# Mutational analysis of a nanobody against an ANR family transcriptional regulator

The starting design is a 119-residue nanobody modelled against the helices and N-terminal loop of an ANR family transcriptional regulator from Pasteurellaceae. All structures and binding effects described here are computed predictions, and experiments might show otherwise.

Target sequence: MCKGRKMEMNYKELSGLAREVERAGDLSYAASVWHKAAGKAKKEANKQWAVRRAAFCERWCGRIEKEKNNDGAVVTTR

Starting design: QLQLVESGGGLVQPGGSLRLSCEASGFPLSSYNTGWYRQAPGKQRELVAFIFRNGNTIYADSVKGRFTISRDNAKNTVYLQMNSLRPEDTAIYYCAAIEDDDYGLYAYWGKGTPVTVSS

Computed backbone of the complex, before any changes:
Amino acid sequence: MCKGRKMEMNYKELSGLAREVERAGDLSYAASVWHKAAGKAKKEANKQWAVRRAAFCERWCGRIEKEKNNDGAVVTTR
Amino acid sequence: QLQLVESGGGLVQPGGSLRLSCEASGFPLSSYNTGWYRQAPGKQRELVAFIFRNGNTIYADSVKGRFTISRDNAKNTVYLQMNSLRPEDTAIYYCAAIEDDDYGLYAYWGKGTPVTVSS
């Protein structure tokens, strides 16, 4: 680990972050981190897992954004 | 030049508490998603807790309810309050500041501060 220089994160560091971001509901950022985790995966199973989680986050992020655009005022009725 | 210096580690009994500090120099920590990872002997470095630029926080399941991350922008410092410590929390704790640019996701790492939880 080099002081004063940034280092690319490895699969374990990225997938751990992506998992917790996803669980916290920030699906846009979670998808971004899952994609980067997929690019760092050395095992095919890990790559496929990260790809599937990224796709899941993107699908639900788009739905959430669409619901916000459609239901902005309606959400406040609760 | 970005530098992160961790402090506050040590030897503590199970059930005890420690407060870790991560002081940054060369940049404001509030401009980065920042947090803590830890590495136990023979294991890969794992997420502990993160605080985002907007102040939102996330925690690994293994530490939820026991650890609290916070940030003091005036001191350019991120803290990890560790309560109810267990032997499985024994690790070197690393501060990380994450830079997400068009080309990748990168972290600046500190040198780490060792924490030993042992009776």
């Amino acid at each position: 680990m080099c002081k004063g220089r940034k280092m690319e994160m490895n699969y374990k560091e990225l997938s751990g972050l992506a998992r917790e971001v996803e669980r916290a509901g920030d699906l846009s950022y979670a998808a971004s981190v899952w994609h980067k985790a997929a690019g760092k995966a050395k095992k095919e199973a890990n790559k496929q897992w990260a790809v599937r989680r990224a796709a899941f986050c993107e699908r639900w992020c788009g739905r959430i954004e669409k619901e916000k655009n459609n239901d902005g005022a309606v959400v406040t009725t609760r | 030049q970005l530098q992160l210096v961790e402090s506050g580690g040590g030897l503590v009994q199970p059930g005890g508490s420690l407060r870790l500090s991560c002081e940054a120099s060369g940049f404001p920590l509030s401009s980065y998603n920042t947090g803590w990872y830890r590495q136990a002997p023979g294991k890969q470095r794992e997420l502990v807790a993160f605080i985002f630029r907007n102040g939102n926080t996330i925690y690994a399941d293994s530490v939820k309810g026991r650890f609290t991350i916070s940030r003091d922008n005036a001191k350019n410092t991120v803290y990890l309050q560790m309560n109810s410590l267990r032997p499985e929390d024994t690790a070197i704790y690393y501060c990380a500041a994450i830079e997400d640019d068009d080309y990748g996701l990168y972290a600046y790492w500190g040198k780490g501060t060792p924490v030993t939880v042992s009776s």

Numbering is sequential along each chain rather than by an antibody scheme, and residues belong to the binder unless marked as the target's. CDR3 follows the target's N-terminal loop, where Ala107 makes a backbone hydrogen bond with target Met7. Glu99 and Asp101 form salt bridges with target Lys6, Asp100 pairs with target Lys36, and Leu105 rests against target Leu14, Val33 and Lys36.

In CDR2, Phe50, Phe52 and Ile58 together cover target Leu17, Glu20, Val21 and Tyr29. In the framework, Tyr37 meets target Met9 and Glu13, and Asp61 pairs with target Arg19 and Arg23. Each round mutates the reference, meaning the best design so far, and is compared with it.

## Round 1: Asn33→Met, Ile58→Arg, Asp101→Gln and Gly104→Tyr

Together, these mutations are a predicted loss for binding. Met33 reaches target Tyr29 as Phe52 loses it, and Tyr104 meets target Glu8. Arg58 forms a salt bridge with target Glu20 but lies near the like charge of target Arg23. Gln101 trades the salt bridge to target Lys6 for a backbone hydrogen bond to target Lys36. Poorer charge matching may contribute, but no mutation is isolated, and none is kept.

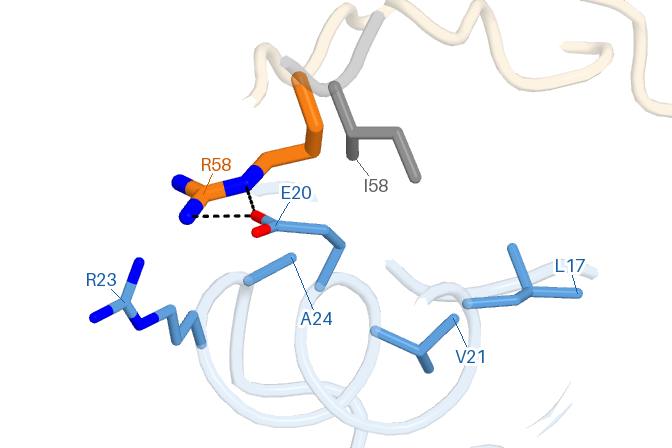
Ile58→Arg beside target Glu20, Arg23 and Ala24, with the old side chain in gray, the new one in orange and target residues in blue. Only one of the repeated predictions is pictured each time, with dashes for its possible hydrogen bonds; the discussion ignores those that don't recur across predictions.

## Round 2: Asn33→Phe

Asn33→Phe is evaluated, and the resulting binder is predicted to be looser than the reference. Asparagine at this CDR1 position only grazes target Tyr29, whereas phenylalanine lies against it and Phe52 loses that contact. Methionine accompanies the same exchange, suggesting that a large side chain here competes with Phe52. Asn33 stays.

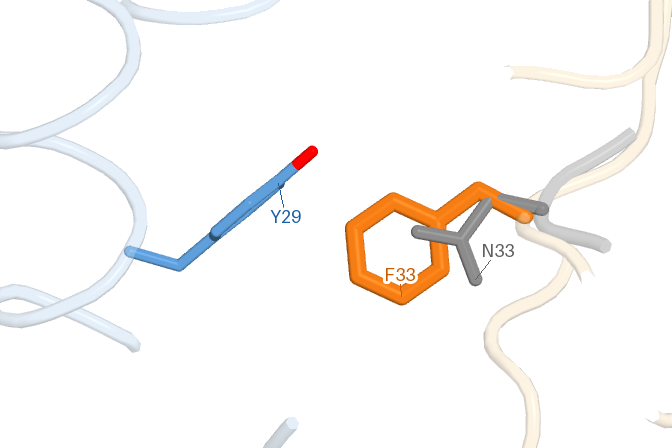
Asn33→Phe beside target Tyr29.

## Round 3: Phe50→Trp, Leu105→Met, Ala107→Met and Tyr108→His

Should the binder carry these mutations, its predicted affinity falls sharply, and the set is dropped. In the reference, Phe50 meets target Leu17, Leu105 touches the helical surface, and Ala107 and Tyr108 line the N-terminal loop. The variant cannot be placed reliably on the target, so its contacts and the cause of the loss are unknown.

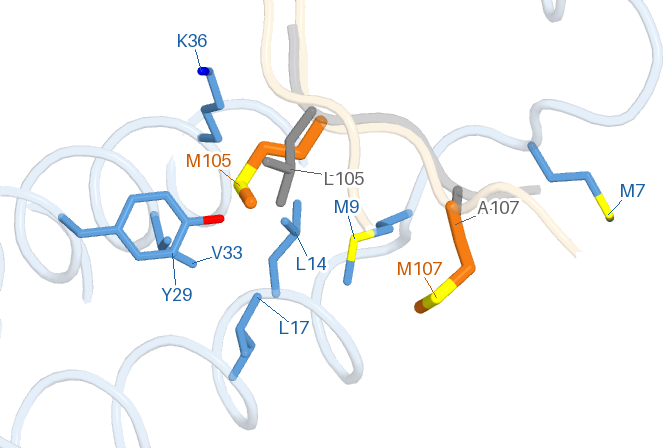
Leu105→Met and Ala107→Met among target Met7, Met9, Leu14 and Val33.

## Round 4: Glu99→Tyr

The Glu99→Tyr variant loses predicted affinity. Tyrosine still lies against target Lys6, but a neutral ring cannot reproduce the salt bridge. The charge appears to matter more than simple contact, and Glu99 is retained.

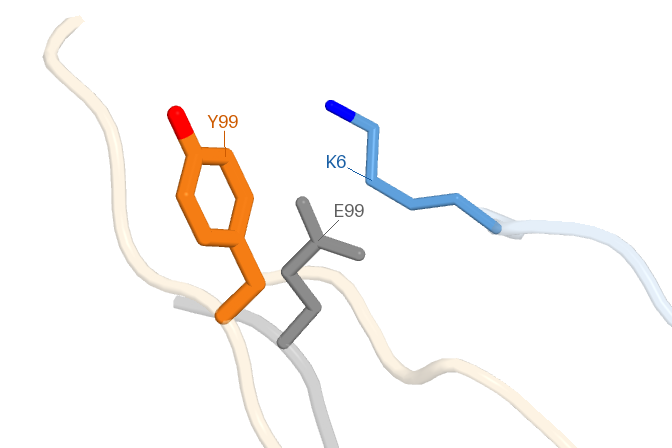
Glu99→Tyr beside target Lys6.

## Round 5: Gly104→Asn

Gly104→Asn is a predicted gain for binding. Glycine at this CDR3 position scarcely reaches target Lys36, while asparagine rests against target Glu8 and hydrogen-bonds to target Lys40. Asp101 also gains a backbone hydrogen bond to target Lys36, although Tyr108 leaves target Arg5. A small polar side chain plausibly suits this charged surface, and the variant becomes the reference.

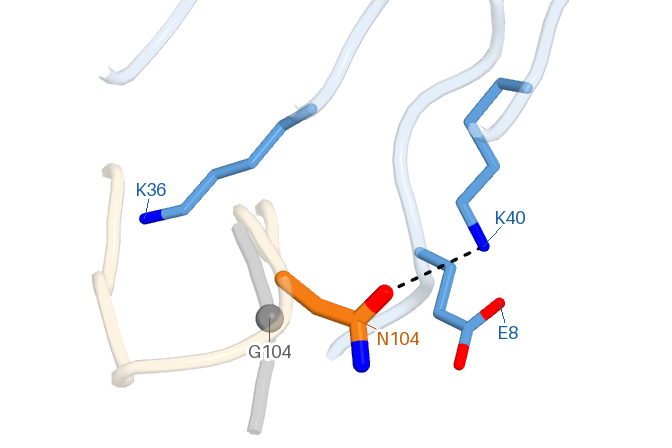
Gly104→Asn among target Glu8, Lys36 and Lys40.

## Round 6: Leu105→Ile

With Leu105→Ile, the binder is modelled as tighter than the reference. Both residues make a backbone hydrogen bond with target Met9 and contact target Met9, Leu14 and Val33, but isoleucine also reaches target Lys36, which leucine no longer does in the reference. Elsewhere, Asn54 bonds to the backbone of target Thr76 and Tyr108 meets target Gly4. The β-branched shape may fit this hydrophobic patch better. Ile105 is carried forward with Asn104.

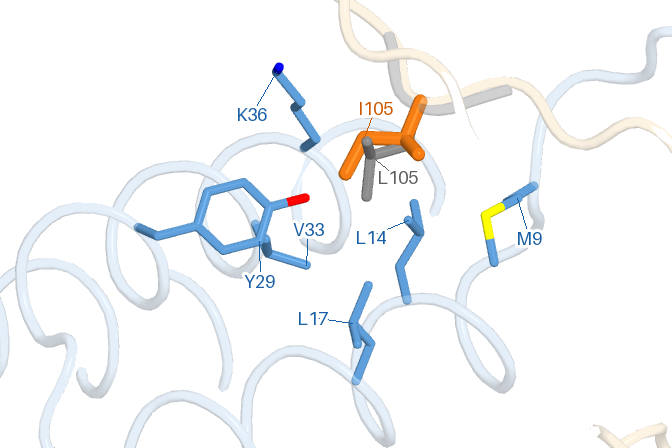
Leu105→Ile among target Met9, Leu14, Val33 and Lys36.

## Round 7: Tyr108→Arg

If the binder carries Tyr108→Arg, its affinity is expected to fall. Tyrosine lies along target Gly4, Arg5 and Lys6. Arginine keeps target Lys6 and bonds to the backbone of target Gly4, but loses target Arg5, while CDR2 gives up contacts with target Thr76 and Thr77. A positive charge beside this basic stretch may be a cost, at least in this background. The reference is unchanged.

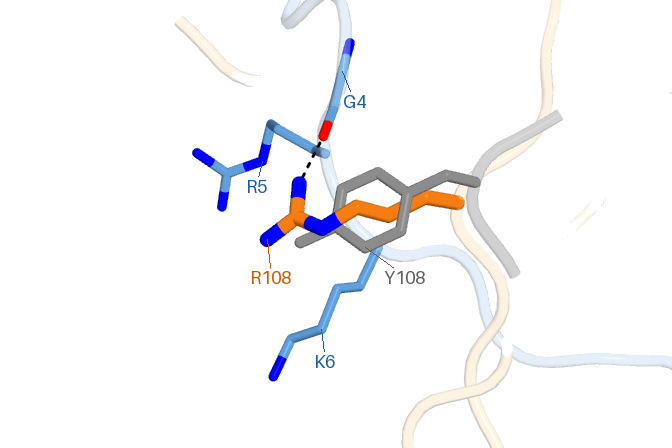
Tyr108→Arg along target Gly4, Arg5 and Lys6.

## Round 8: Ile98→Leu

The Ile98→Leu variant roughly keeps its predicted affinity and is not adopted. Either isomer gives target Met9 a hydrophobic partner at the base of CDR3. CDR2 contacts with target Leu17, Thr76 and Thr77 are lost without evident cost.

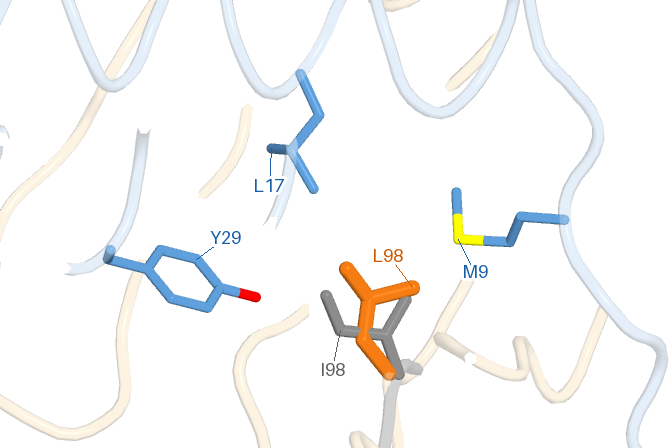
Ile98→Leu near target Met9, Leu17 and Tyr29.

## Round 9: Ile58→Val

Ile58→Val is predicted to be about neutral for binding. The shorter side chain still reaches target Glu20, so the extra carbon seems dispensable. Phe52 gains target Val21, while Asn54 and Asn56 lose their hydrogen bonds to target Thr76. Ile58 stays.

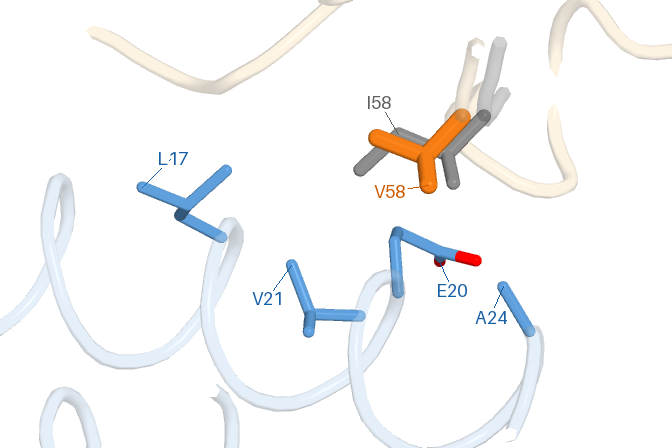
Ile58→Val near target Leu17, Glu20, Val21 and Ala24.

## Round 10: Tyr59→Arg

Tyr59→Arg yields a binder computed to be about as tight as the reference. Both side chains at this CDR2 position only brush target Glu20, and arginine forms no salt bridge, which may explain the indifference. Asn56 picks up target Val75, but the mutation is not kept.

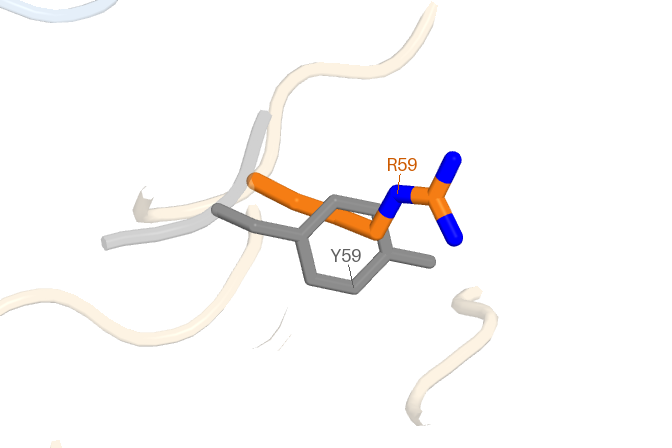
Tyr59→Arg, with no target residue close enough to be drawn.

## Round 11: Tyr103→Gly

Should the binder carry Tyr103→Gly, its predicted affinity drops steeply. Tyrosine has only marginal contact with target Lys36, and glycine even adds a backbone hydrogen bond to it. However, Asp100 stops resting against target Tyr29, Asp101 loses its bond to target Lys36, and Asn104 leaves target Glu8. Tyr103 may therefore support the shape of CDR3, and it is retained.

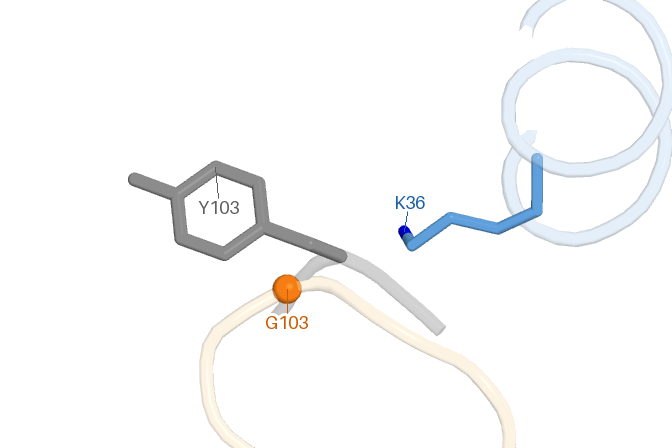
Tyr103→Gly beside target Lys36.

## Round 12: Asp102→Gln

The Asp102→Gln variant essentially keeps its modelled affinity. Both residues sit at the fringe of target Lys36, and no other contact changes. Unlike Glu99, this CDR3 acid has no salt bridge to lose, so its charge appears unimportant. The reference stands.

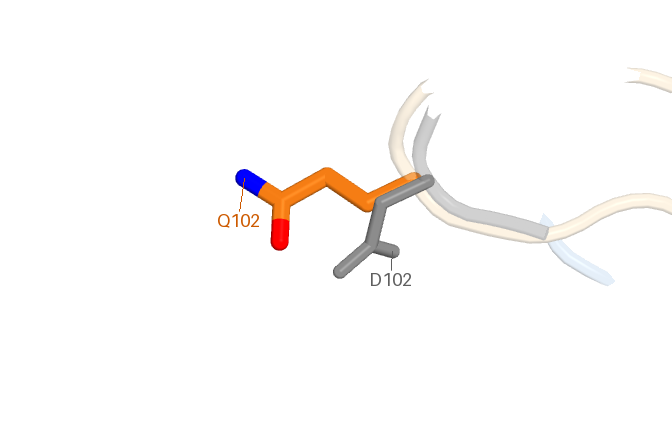
Asp102→Gln, with no target residue near enough to be shown.

## Round 13: Phe52→Trp

Phe52→Trp is a large predicted loss for binding. In the reference, phenylalanine contacts target Tyr29 and Thr77, whereas tryptophan meets target Val21 instead. The salt bridges from Asp61 to target Arg19 and from Asp100 to target Lys36 also disappear. The larger ring probably cannot take the same seat, and it is rejected.

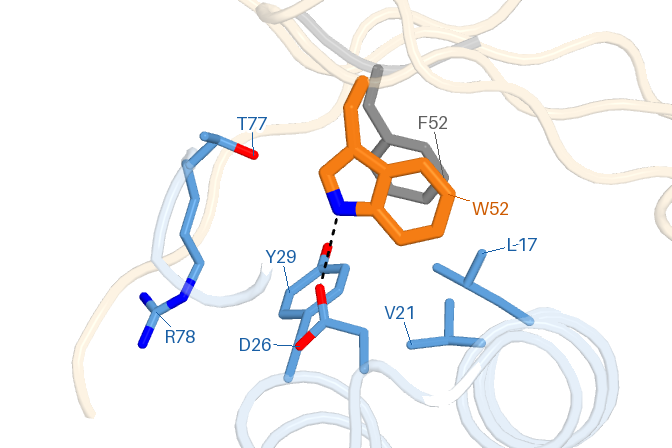
Phe52→Trp among target Val21, Tyr29 and Thr77.

## Round 14: Phe52→Thr

Phe52→Thr is evaluated, and the binder is predicted to be far looser than the reference. Threonine makes no lasting target contact. Asn33 bonds to target Tyr29 and other neighbors gain hydrophobic contacts, but hydrogen bonds to the backbone of target Glu13 and Thr76 are lost. With larger and smaller replacements both disfavored, the site seems to suit a ring of phenylalanine's size. Phe52 stays.

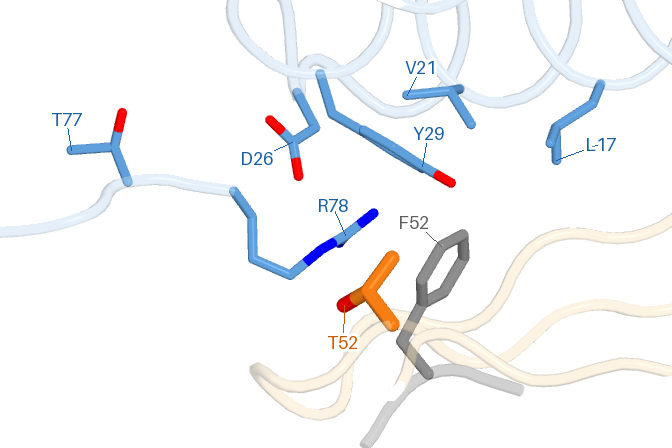
Phe52→Thr among target Leu17, Val21, Tyr29 and Thr77.

## Round 15: Phe52→Ser, Glu99→Tyr, Asp100→Phe and Asp102→Glu

If the binder carries this set, its affinity is expected to fall greatly. No dependable bound arrangement emerges, so new contacts cannot be described. The mutations remove the Phe52 ring from target Tyr29 and the acids paired with target Lys6 and Lys36. Earlier rounds make positions 52 and 99 plausible contributors, though their shares are unknown. None is kept.

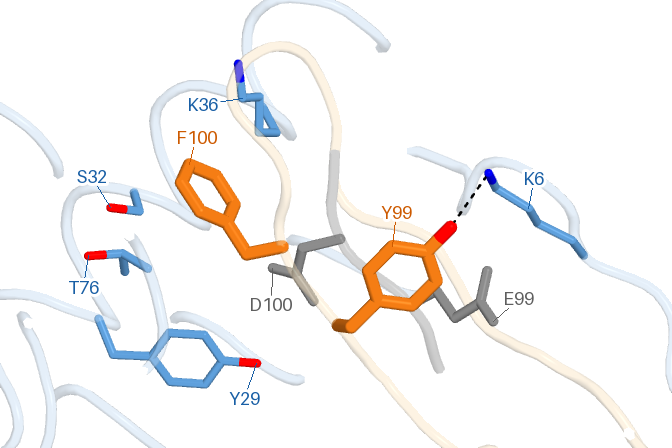
Asp100→Phe and Glu99→Tyr near target Lys6, Tyr29 and Lys36.

## Round 16: Ala107→Trp

The Ala107→Trp variant loses much of its predicted affinity. Tryptophan preserves the backbone bond with target Met7 and the contact with target Met9, but the binder shifts. Tyr108 gains a hydrogen bond to target Lys6, and Tyr37 parts from target Met9 and Glu13. The shift suggests too little room for an indole ring, and Ala107 is retained.

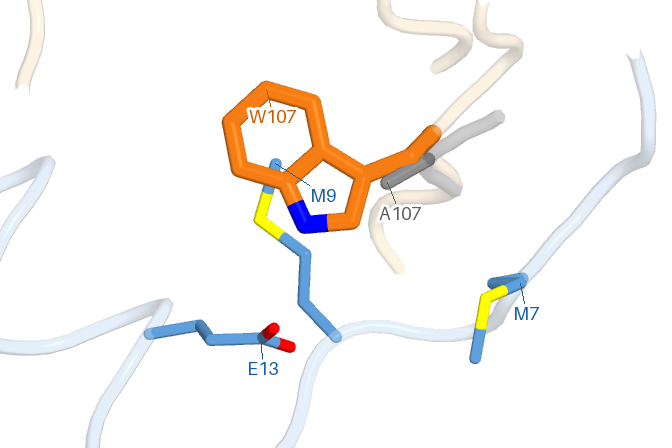
Ala107→Trp among target Met7, Met9 and Glu13.

## Round 17: Glu99→Tyr, Tyr103→Gln, Ala107→Glu and Tyr108→Ile

This combination is a large predicted loss for binding and is discarded. It replaces residues that meet target Gly4 through Met7 and Met9, along with Tyr103. The modelled complex is too uncertain to explain the result, although each position has already proved sensitive to a single mutation.

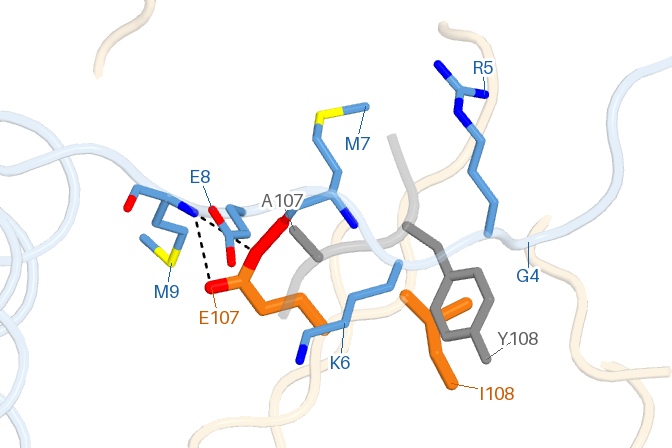
Ala107→Glu and Tyr108→Ile along target Gly4 through Met9.

## Round 18: Thr34→Ile, Ile98→Leu, Asn104→Thr and Tyr108→Arg

Evaluated together, these mutations give a binder predicted to be tighter than the reference, and all are carried forward. Position 34 in CDR1 has no persistent target contact before or after. Leu98 keeps target Met9, Thr104 keeps target Glu8 but loses the bond to target Lys40, and Arg108 bonds to the backbone of target Gly4 while leaving target Arg5 and Lys6. Leu47 gains target Leu17 and Ile58 gains target Val21, as Tyr37 loses target Met9 and Glu13.

These contacts do not clearly explain the gain. Alone, Leu98 is predicted to be neutral and Arg108 unfavorable, so the benefit may come from Ile34, Thr104 or the combination.

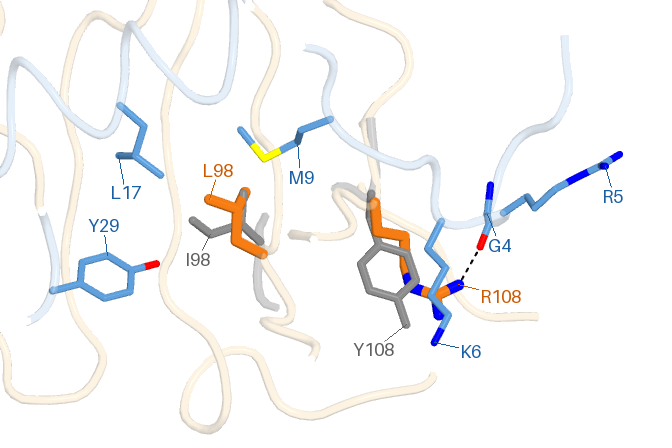
Tyr108→Arg and Ile98→Leu near target Gly4, Arg5, Lys6 and Met9.

## Round 19: Ile105→Gln

Should the binder carry Ile105→Gln, its computed affinity falls sharply. Glutamine keeps the backbone bond and the contacts with target Met9 and Leu14, but loses target Val33. Asp100 also releases target Tyr29, although Tyr37 regains its contacts. A polar amide probably suits this hydrophobic patch poorly, and Ile105 stays.

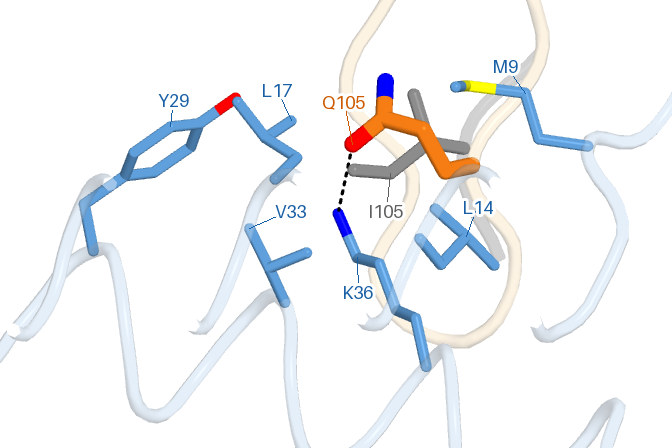
Ile105→Gln among target Met9, Leu14, Tyr29 and Val33.

## Final design: Thr34→Ile, Ile98→Leu, Gly104→Thr, Leu105→Ile and Tyr108→Arg

The best design is that of round 18. It is predicted to bind far better than the starting design, and its interface is modelled with confidence.

Final sequence: QLQLVESGGGLVQPGGSLRLSCEASGFPLSSYNIGWYRQAPGKQRELVAFIFRNGNTIYADSVKGRFTISRDNAKNTVYLQMNSLRPEDTAIYYCAALEDDDYTIYARWGKGTPVTVSS

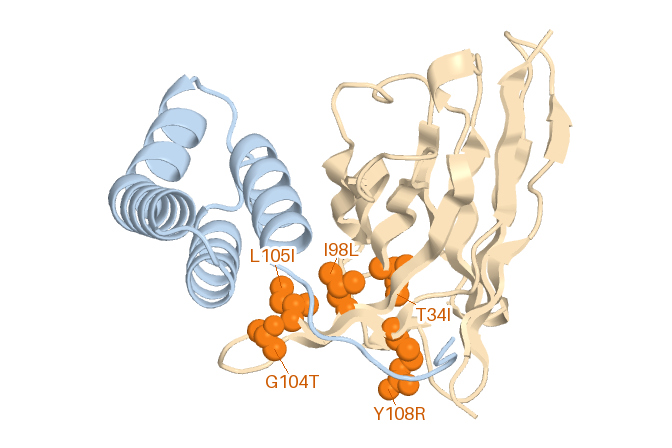
The whole final complex, with the target in pale blue, the binder in pale orange and side chains that differ from the start as orange spheres.

## What the predictions favor

The predictions favor a CDR3 whose backbone pairs with target Met9 and Met7 through positions 105 and 107. Position 105 does best with a branched hydrophobic side chain, isoleucine, against target Met9, Leu14 and Val33, and position 107 with a small one. Around this core, the favored design has an aliphatic residue at 98, a small polar residue at 104 beside target Glu8, and acids at 99 and 100 facing target Lys6 and Lys36, although only the first acid is tested alone. Phenylalanine is preferred at 52 against target Tyr29, and tyrosine at 103 despite its minimal direct contact.

Positions 58, 59 and 102 tolerate the single mutations tried, while Ile34 and Arg108 are supported only in combination. The predictions argue against bulk at 33 or 107, a larger or smaller residue at 52, loss of charge at 99, glycine at 103 and a polar side chain at 105.